# Mutating an antibody Fv against a DUF2829 protein

The target was a DUF2829 domain-containing protein from Eubacteriales.

Target sequence: MQQVLIIPVLLEERRMRPYSTYLSYKNIEQRMIHMTFEQILPELKAGKKVIRNGWSGAELYVKLVGEGQHDGEKLNPYFLINVSGEGYTVFSPTVCDILADDWKIIE

Starting Fv, numbered sequentially along each chain: VH: QVHLVQSGAEVKKPGASVKVSCKASGYTFTNSEMHWVRQAPGQRLEWMGWINPDDGIIRYSQKFQDRVTITRDTSASTAYMELSSLRSEDTAVYYCALFIPGSSGRISIIWGQGTMVTVSS VL: DIVMTQSPDSLAVSLGERATINCKSSQNLLLHITGRQKFAWYQQKPGQPPKLLFYWASNRASGVPDRFSGSGSGTDFTLTISSLQAEDVAVYYCHQDLNGLHTFGGGTKVEIK

Predicted complex (target, then binder):
Amino acid sequence: MQQVLIIPVLLEERRMRPYSTYLSYKNIEQRMIHMTFEQILPELKAGKKVIRNGWSGAELYVKLVGEGQHDGEKLNPYFLINVSGEGYTVFSPTVCDILADDWKIIE
Amino acid sequence: QVHLVQSGAEVKKPGASVKVSCKASGYTFTNSEMHWVRQAPGQRLEWMGWINPDDGIIRYSQKFQDRVTITRDTSASTAYMELSSLRSEDTAVYYCALFIPGSSGRISIIWGQGTMVTVSS
Amino acid sequence: DIVMTQSPDSLAVSLGERATINCKSSQNLLLHITGRQKFAWYQQKPGQPPKLLFYWASNRASGVPDRFSGSGSGTDFTLTISSLQAEDVAVYYCHQDLNGLHTFGGGTKVEIK
Repeated sequence: MQQVLIIPVLLEERRMRPYSTYLSYKNIEQRMIHMTFEQILPELKAGKKVIRNGWSGAELYVKLVGEGQHDGEKLNPYFLINVSGEGYTVFSPTVCDILADDWKIIE
Repeated sequence: QVHLVQSGAEVKKPGASVKVSCKASGYTFTNSEMHWVRQAPGQRLEWMGWINPDDGIIRYSQKFQDRVTITRDTSASTAYMELSSLRSEDTAVYYCALFIPGSSGRISIIWGQGTMVTVSS
Repeated sequence: DIVMTQSPDSLAVSLGERATINCKSSQNLLLHITGRQKFAWYQQKPGQPPKLLFYWASNRASGVPDRFSGSGSGTDFTLTISSLQAEDVAVYYCHQDLNGLHTFGGGTKVEIK
């Protein structure tokens, strides 16, 4: 599996994607609040699901999983992202994700 | 063991609506995507939309977004696709398909048998 | 929005010979968050629903024979049948799901020469 690379050109292209793909009437999830990562982090800790408004649309939501076990060992909390057509995978926020101000809470 | 059974063939007049059902058995409505795909005779596959039955997240094709409504009834393990303002060009076989991500990252896709919808004057 | 262009539209290949199908997308199909190519190949025989051959460009679906291979990345993808058999006569579709929306290519009809 390829690791996601932070490349400034690619990140800027993601941020500038045409709105027409993301703004079709029935494909828009209407959350009217846009938030910073600091603002949504308590909501993640409370069990809420979040996304970035600027993502392509395959990223369905991010959630926080609390302490758990794997093969009898305790695991620290971590994030999961649900991706359309792929299911859950570990979400490791990039610096761009942490500094973003287009986070929103979804139900 | 997973089965998708669709409602039967329909004949409709232009301007009417059709609602196709897709009943799932052999799995639990969780973390999966129920897709609707159609194919007119001799034409390519056209994706119409999907719904996640567990949380109700929906995505629609831009082409169909003004005329299609996808819903589900989790207690009946059934998804529905309703297409309104029918035209003769909507004559096609309509499929439901269930996308199930596997525990090892492997994807499974289960297709319904298809529902023929004929729109004629 | 994302256009998927297959070539050729049809292909006639002798039994036991190699068949090659190409698909080009109008956008790079790499989803950066997962590192996966949001690209699939489907096989469809008359009167049947499509059958998944490959997902994420090169991941083989269950029950797909070894003579099939999927390759490519970004905007250019290839399906290869190394030794065509009679049961491989079908229409083959490429497919993208980069943005949670789906597009199929126009299809490539493979026939025996």

All structures and binding outcomes described here were computed rather than measured.

## Heavy-chain CDR-H2 and the light-chain loops

The first mutant combined heavy-chain W50P and I57F and was predicted to diminish binding. W50 had rested against target L60, and I57 against target Y61, but the mutant could not be placed reliably. Proline removes the aromatic ring and constrains the backbone, while phenylalanine adds bulk, so either mutation could have been responsible.

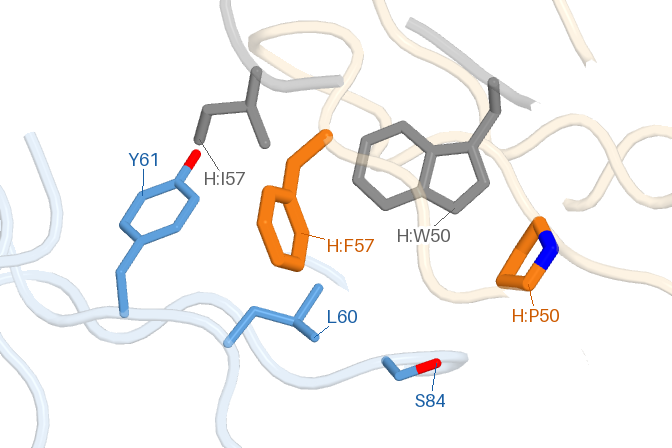
Heavy-chain W50P and I57F beside target L60, Y61 and S84, with old side chains gray, new ones orange and target residues blue. In every panel, a dashed line is a polar contact in that particular model; only those that persist from model to model count as bonds in the text.

With heavy-chain W50L and light-chain L31V, the modelled interface deteriorated sharply. Both mutations shrank side chains that had touched the target, W50 at L60 and L31 at A58, and no dependable binding mode emerged.

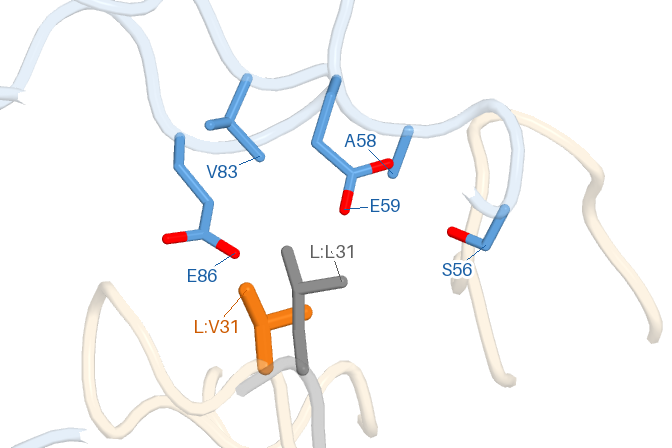
Light-chain L31V, laid onto the earlier pose, with target S56, A58, E59, V83 and E86.

Heavy-chain I107T with light-chain R36V was predicted to be severely damaging. I107 had only grazed target G85, whereas R36 had formed a salt bridge with target E86. Losing that positive charge was a plausible cause, although the pose was uncertain and neither mutation was tested alone.

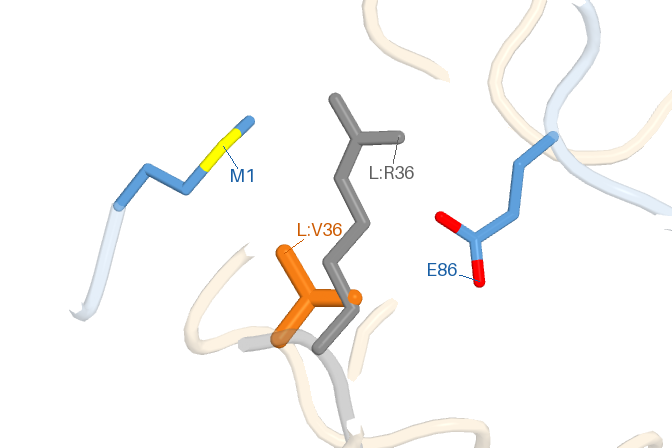
Light-chain R36V, laid onto the earlier pose, with target M1 and E86.

Light-chain N99G was predicted to diminish binding. N99 had brushed the target loop at S56, G57 and A58, and the mutant had no convincing placement. Such faint contacts explained little, though glycine may have loosened CDR-L3.

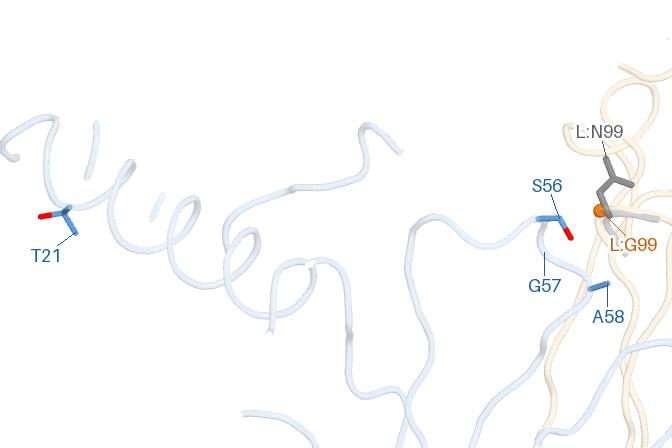
Light-chain N99G with target T21, S56, G57 and A58.

Light-chain L31V alone made the modelled interface deteriorate sharply, so it needed no help from heavy-chain W50L to do harm. No reliable pose was found, but the shorter, beta-branched valine may have failed to reach target A58 as leucine had. The starting design remained the running best.

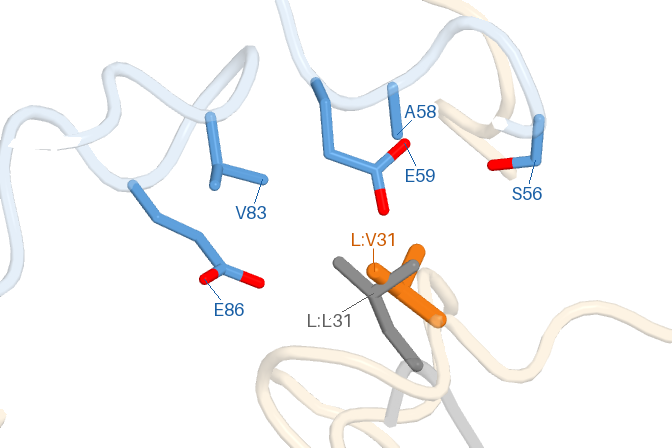
Light-chain L31V with target S56, A58, E59, V83 and E86.

## Around target S84 to G87

Heavy-chain P101S was predicted to boost binding, and this mutant became the running best. In CDR-H3, proline had lain against target E86 and G87, while serine touched only E86. The contacts did not account for the gain; relief from proline's backbone constraint was one possibility.

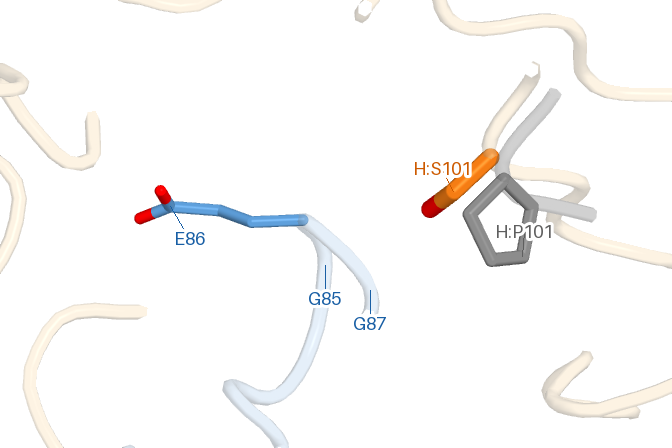
Heavy-chain P101S with target G85, E86 and G87.

Adding heavy-chain R59D and S101G was predicted to be damaging. R59 had skimmed target L60, S101 had met target E86, and the mutant's position was unresolved. Glycine may have made CDR-H3 too flexible, or the charge reversal may have suited this acidic site poorly.

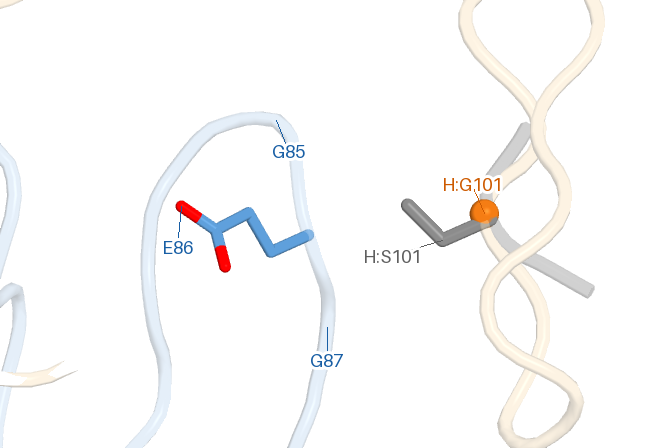
Heavy-chain S101G, laid onto the earlier pose, with target G85, E86 and G87.

The modelled interface deteriorated with heavy-chain W50I. Tryptophan's packing against target L60 gave way to a glancing contact with target S84. The pose shifted, and heavy-chain R59 gained a hydrogen bond to the backbone of target G57, apparently without compensating. Like the paired proline and leucine mutants, this suggested a need for the large ring.

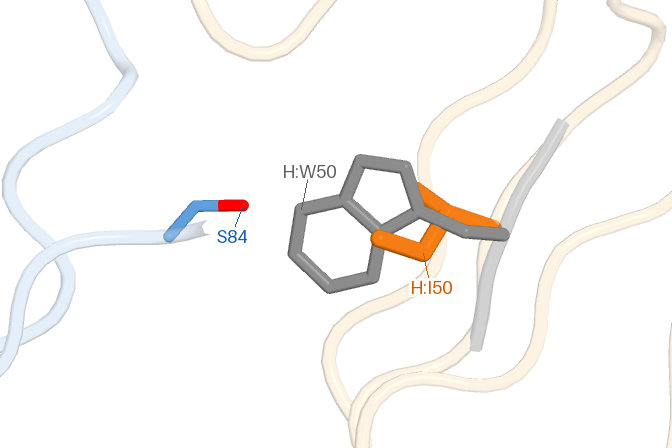
Heavy-chain W50I with target S84, the old binder laid onto the new pose.

Heavy-chain S32A was predicted to diminish binding. S32 had made no persistent target contact and the mutant could not be confidently positioned, so contacts offered no explanation.

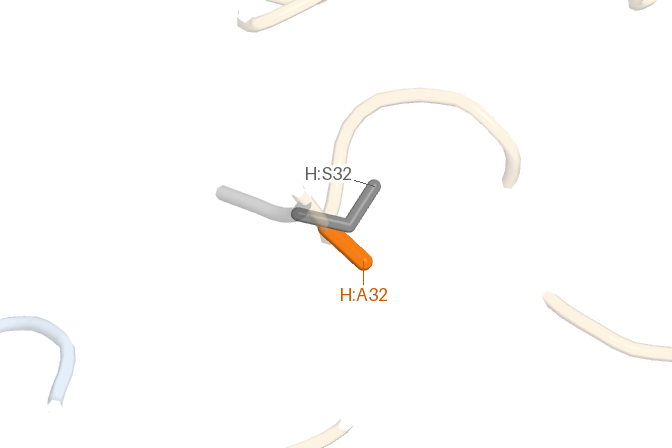
Heavy-chain S32A, with no target residue near enough to draw.

Light-chain T34K was predicted to diminish binding greatly. T34 had nestled against target V83 and E86 and hydrogen-bonded to E86. Lysine can pair with glutamate, yet it yielded no trustworthy pose, perhaps because it was too long for threonine's niche and crowded the positive light-chain R36 and K38.

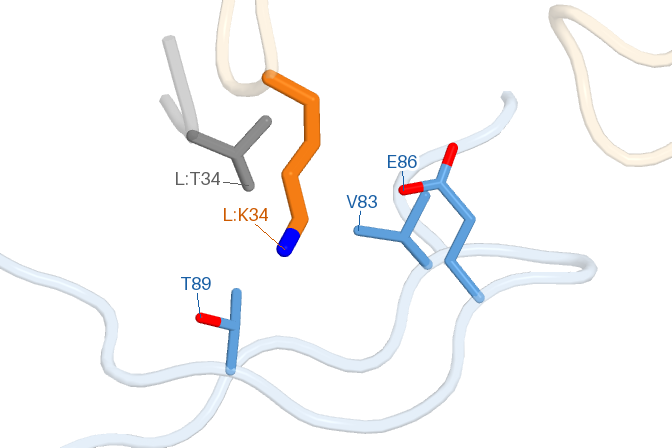
Light-chain T34K with target V83, E86 and T89.

## CDR-L3 and target S56 to A58

With light-chain N99T the modelled interface improved, and the mutation joined heavy-chain P101S in the running best. Where asparagine had only brushed the loop, threonine packed against target S56 and formed a backbone-to-backbone hydrogen bond with target A58. Light-chain L98 also traded its backbone hydrogen bond to target S56 for one with the A58 backbone. Beta-branched threonine may have held CDR-L3 in a shape suited to this pairing, as flexible glycine would not.

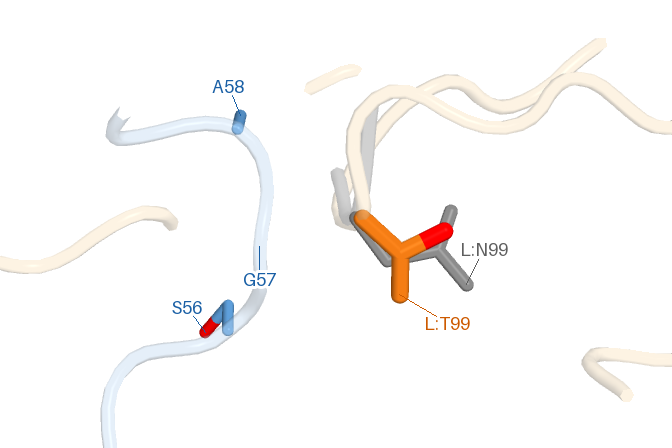
Light-chain N99T with target S56, G57 and A58.

## The heavy-chain loops and CDR-L1

Heavy-chain S32A, made on this new background, was again predicted to be damaging. Neither residue engaged the target consistently, so the hydroxyl may instead have supported CDR-H1 from within.

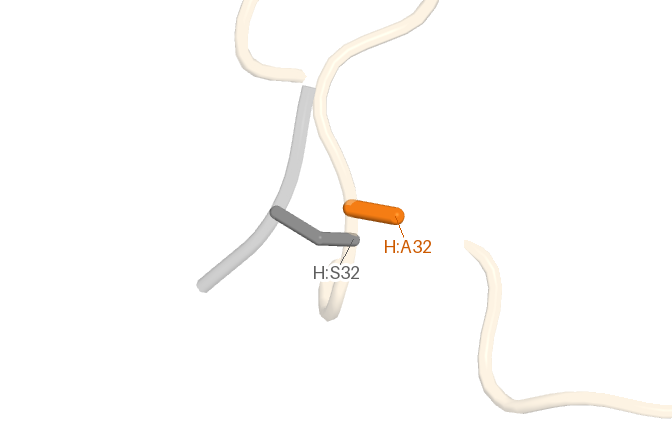
Heavy-chain S32A, with no target residue within drawing range.

Heavy-chain N31V was predicted to be tolerated, with about the same binding, and was not carried forward. Valine kept asparagine's contact with target Y88 and also reached G87, while light-chain I33 picked up target W55. The extra packing brought no evident benefit.

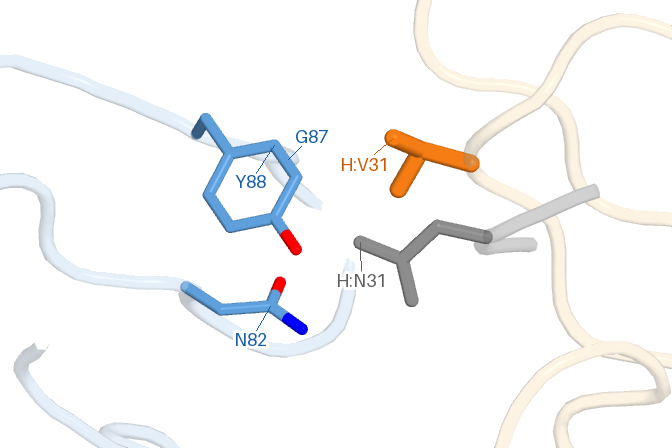
Heavy-chain N31V with target N82, G87 and Y88, the old binder laid onto the new pose.

Heavy-chain S101F with light-chain I33T was predicted to be advantageous, and both entered the running best. S101 by then had no stable target contact, whereas phenylalanine spread across target G85, E86 and G87, where glycines leave backbone accessible to a flat ring. I33 had touched target E59, I81 and F91; threonine touched W55 and E59 and hydrogen-bonded to E59, a natural partner for a hydroxyl. Heavy-chain W50 also gained packing and a hydrogen bond with target S84. Neither mutation could be credited separately.

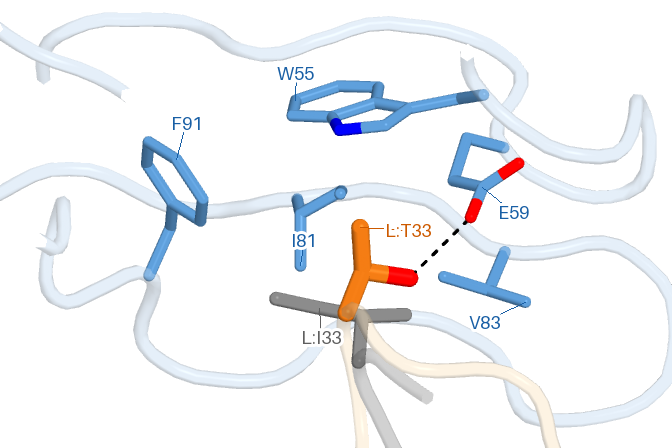
Light-chain I33T with target W55, E59, I81, V83 and F91.

Heavy-chain D54E left predicted binding essentially unchanged and was not kept. Neither acidic side chain held a contact with the target. Light-chain K38 lost its packing against target E86 at no apparent cost.

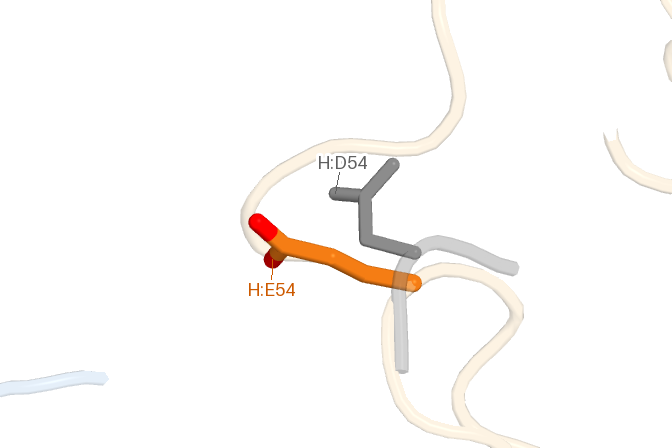
Heavy-chain D54E, with no target residue close enough to show.

## The whole interface

The overall best design carried heavy-chain P101F, reached through serine, and light-chain I33T and N99T. It was predicted to bind far better than the start, with moderate confidence in its modelled interface.

Final sequence: VH: QVHLVQSGAEVKKPGASVKVSCKASGYTFTNSEMHWVRQAPGQRLEWMGWINPDDGIIRYSQKFQDRVTITRDTSASTAYMELSSLRSEDTAVYYCALFIFGSSGRISIIWGQGTMVTVSS VL: DIVMTQSPDSLAVSLGERATINCKSSQNLLLHTTGRQKFAWYQQKPGQPPKLLFYWASNRASGVPDRFSGSGSGTDFTLTISSLQAEDVAVYYCHQDLTGLHTFGGGTKVEIK

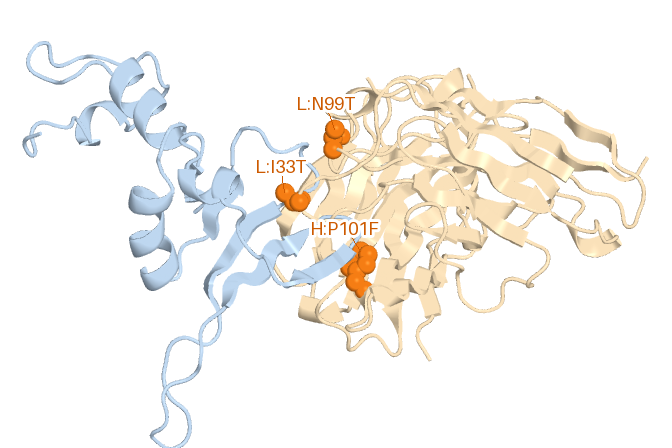
The final complex, with the target pale blue, the binder pale orange and side chains that differ from the start as orange spheres.

The predictions favored surrounding target E86 with light-chain residues: positive R36 and K38, small hydrogen-bonding T34 and aromatic W56. Nearby, heavy-chain E33 supplied hydrogen bonds to target S84 and G85, bulky heavy-chain W50 spanned target L60 and S84, and hydrophobic heavy-chain I57 met target Y61.

Along the target's W55 to E59 loop, they favored leucine at light-chain 31 and threonine at light-chain 99, with backbone pairing to target A58. A hydroxyl at light-chain 33 and an aromatic ring at heavy-chain 101 were favored as a pair.

The predictions argued against shrinking heavy-chain W50 or light-chain L31, placing lysine at light-chain 34 or glycine at light-chain 99, and removing the hydroxyl of heavy-chain S32. Less directly, they also discouraged giving up the charge of light-chain R36.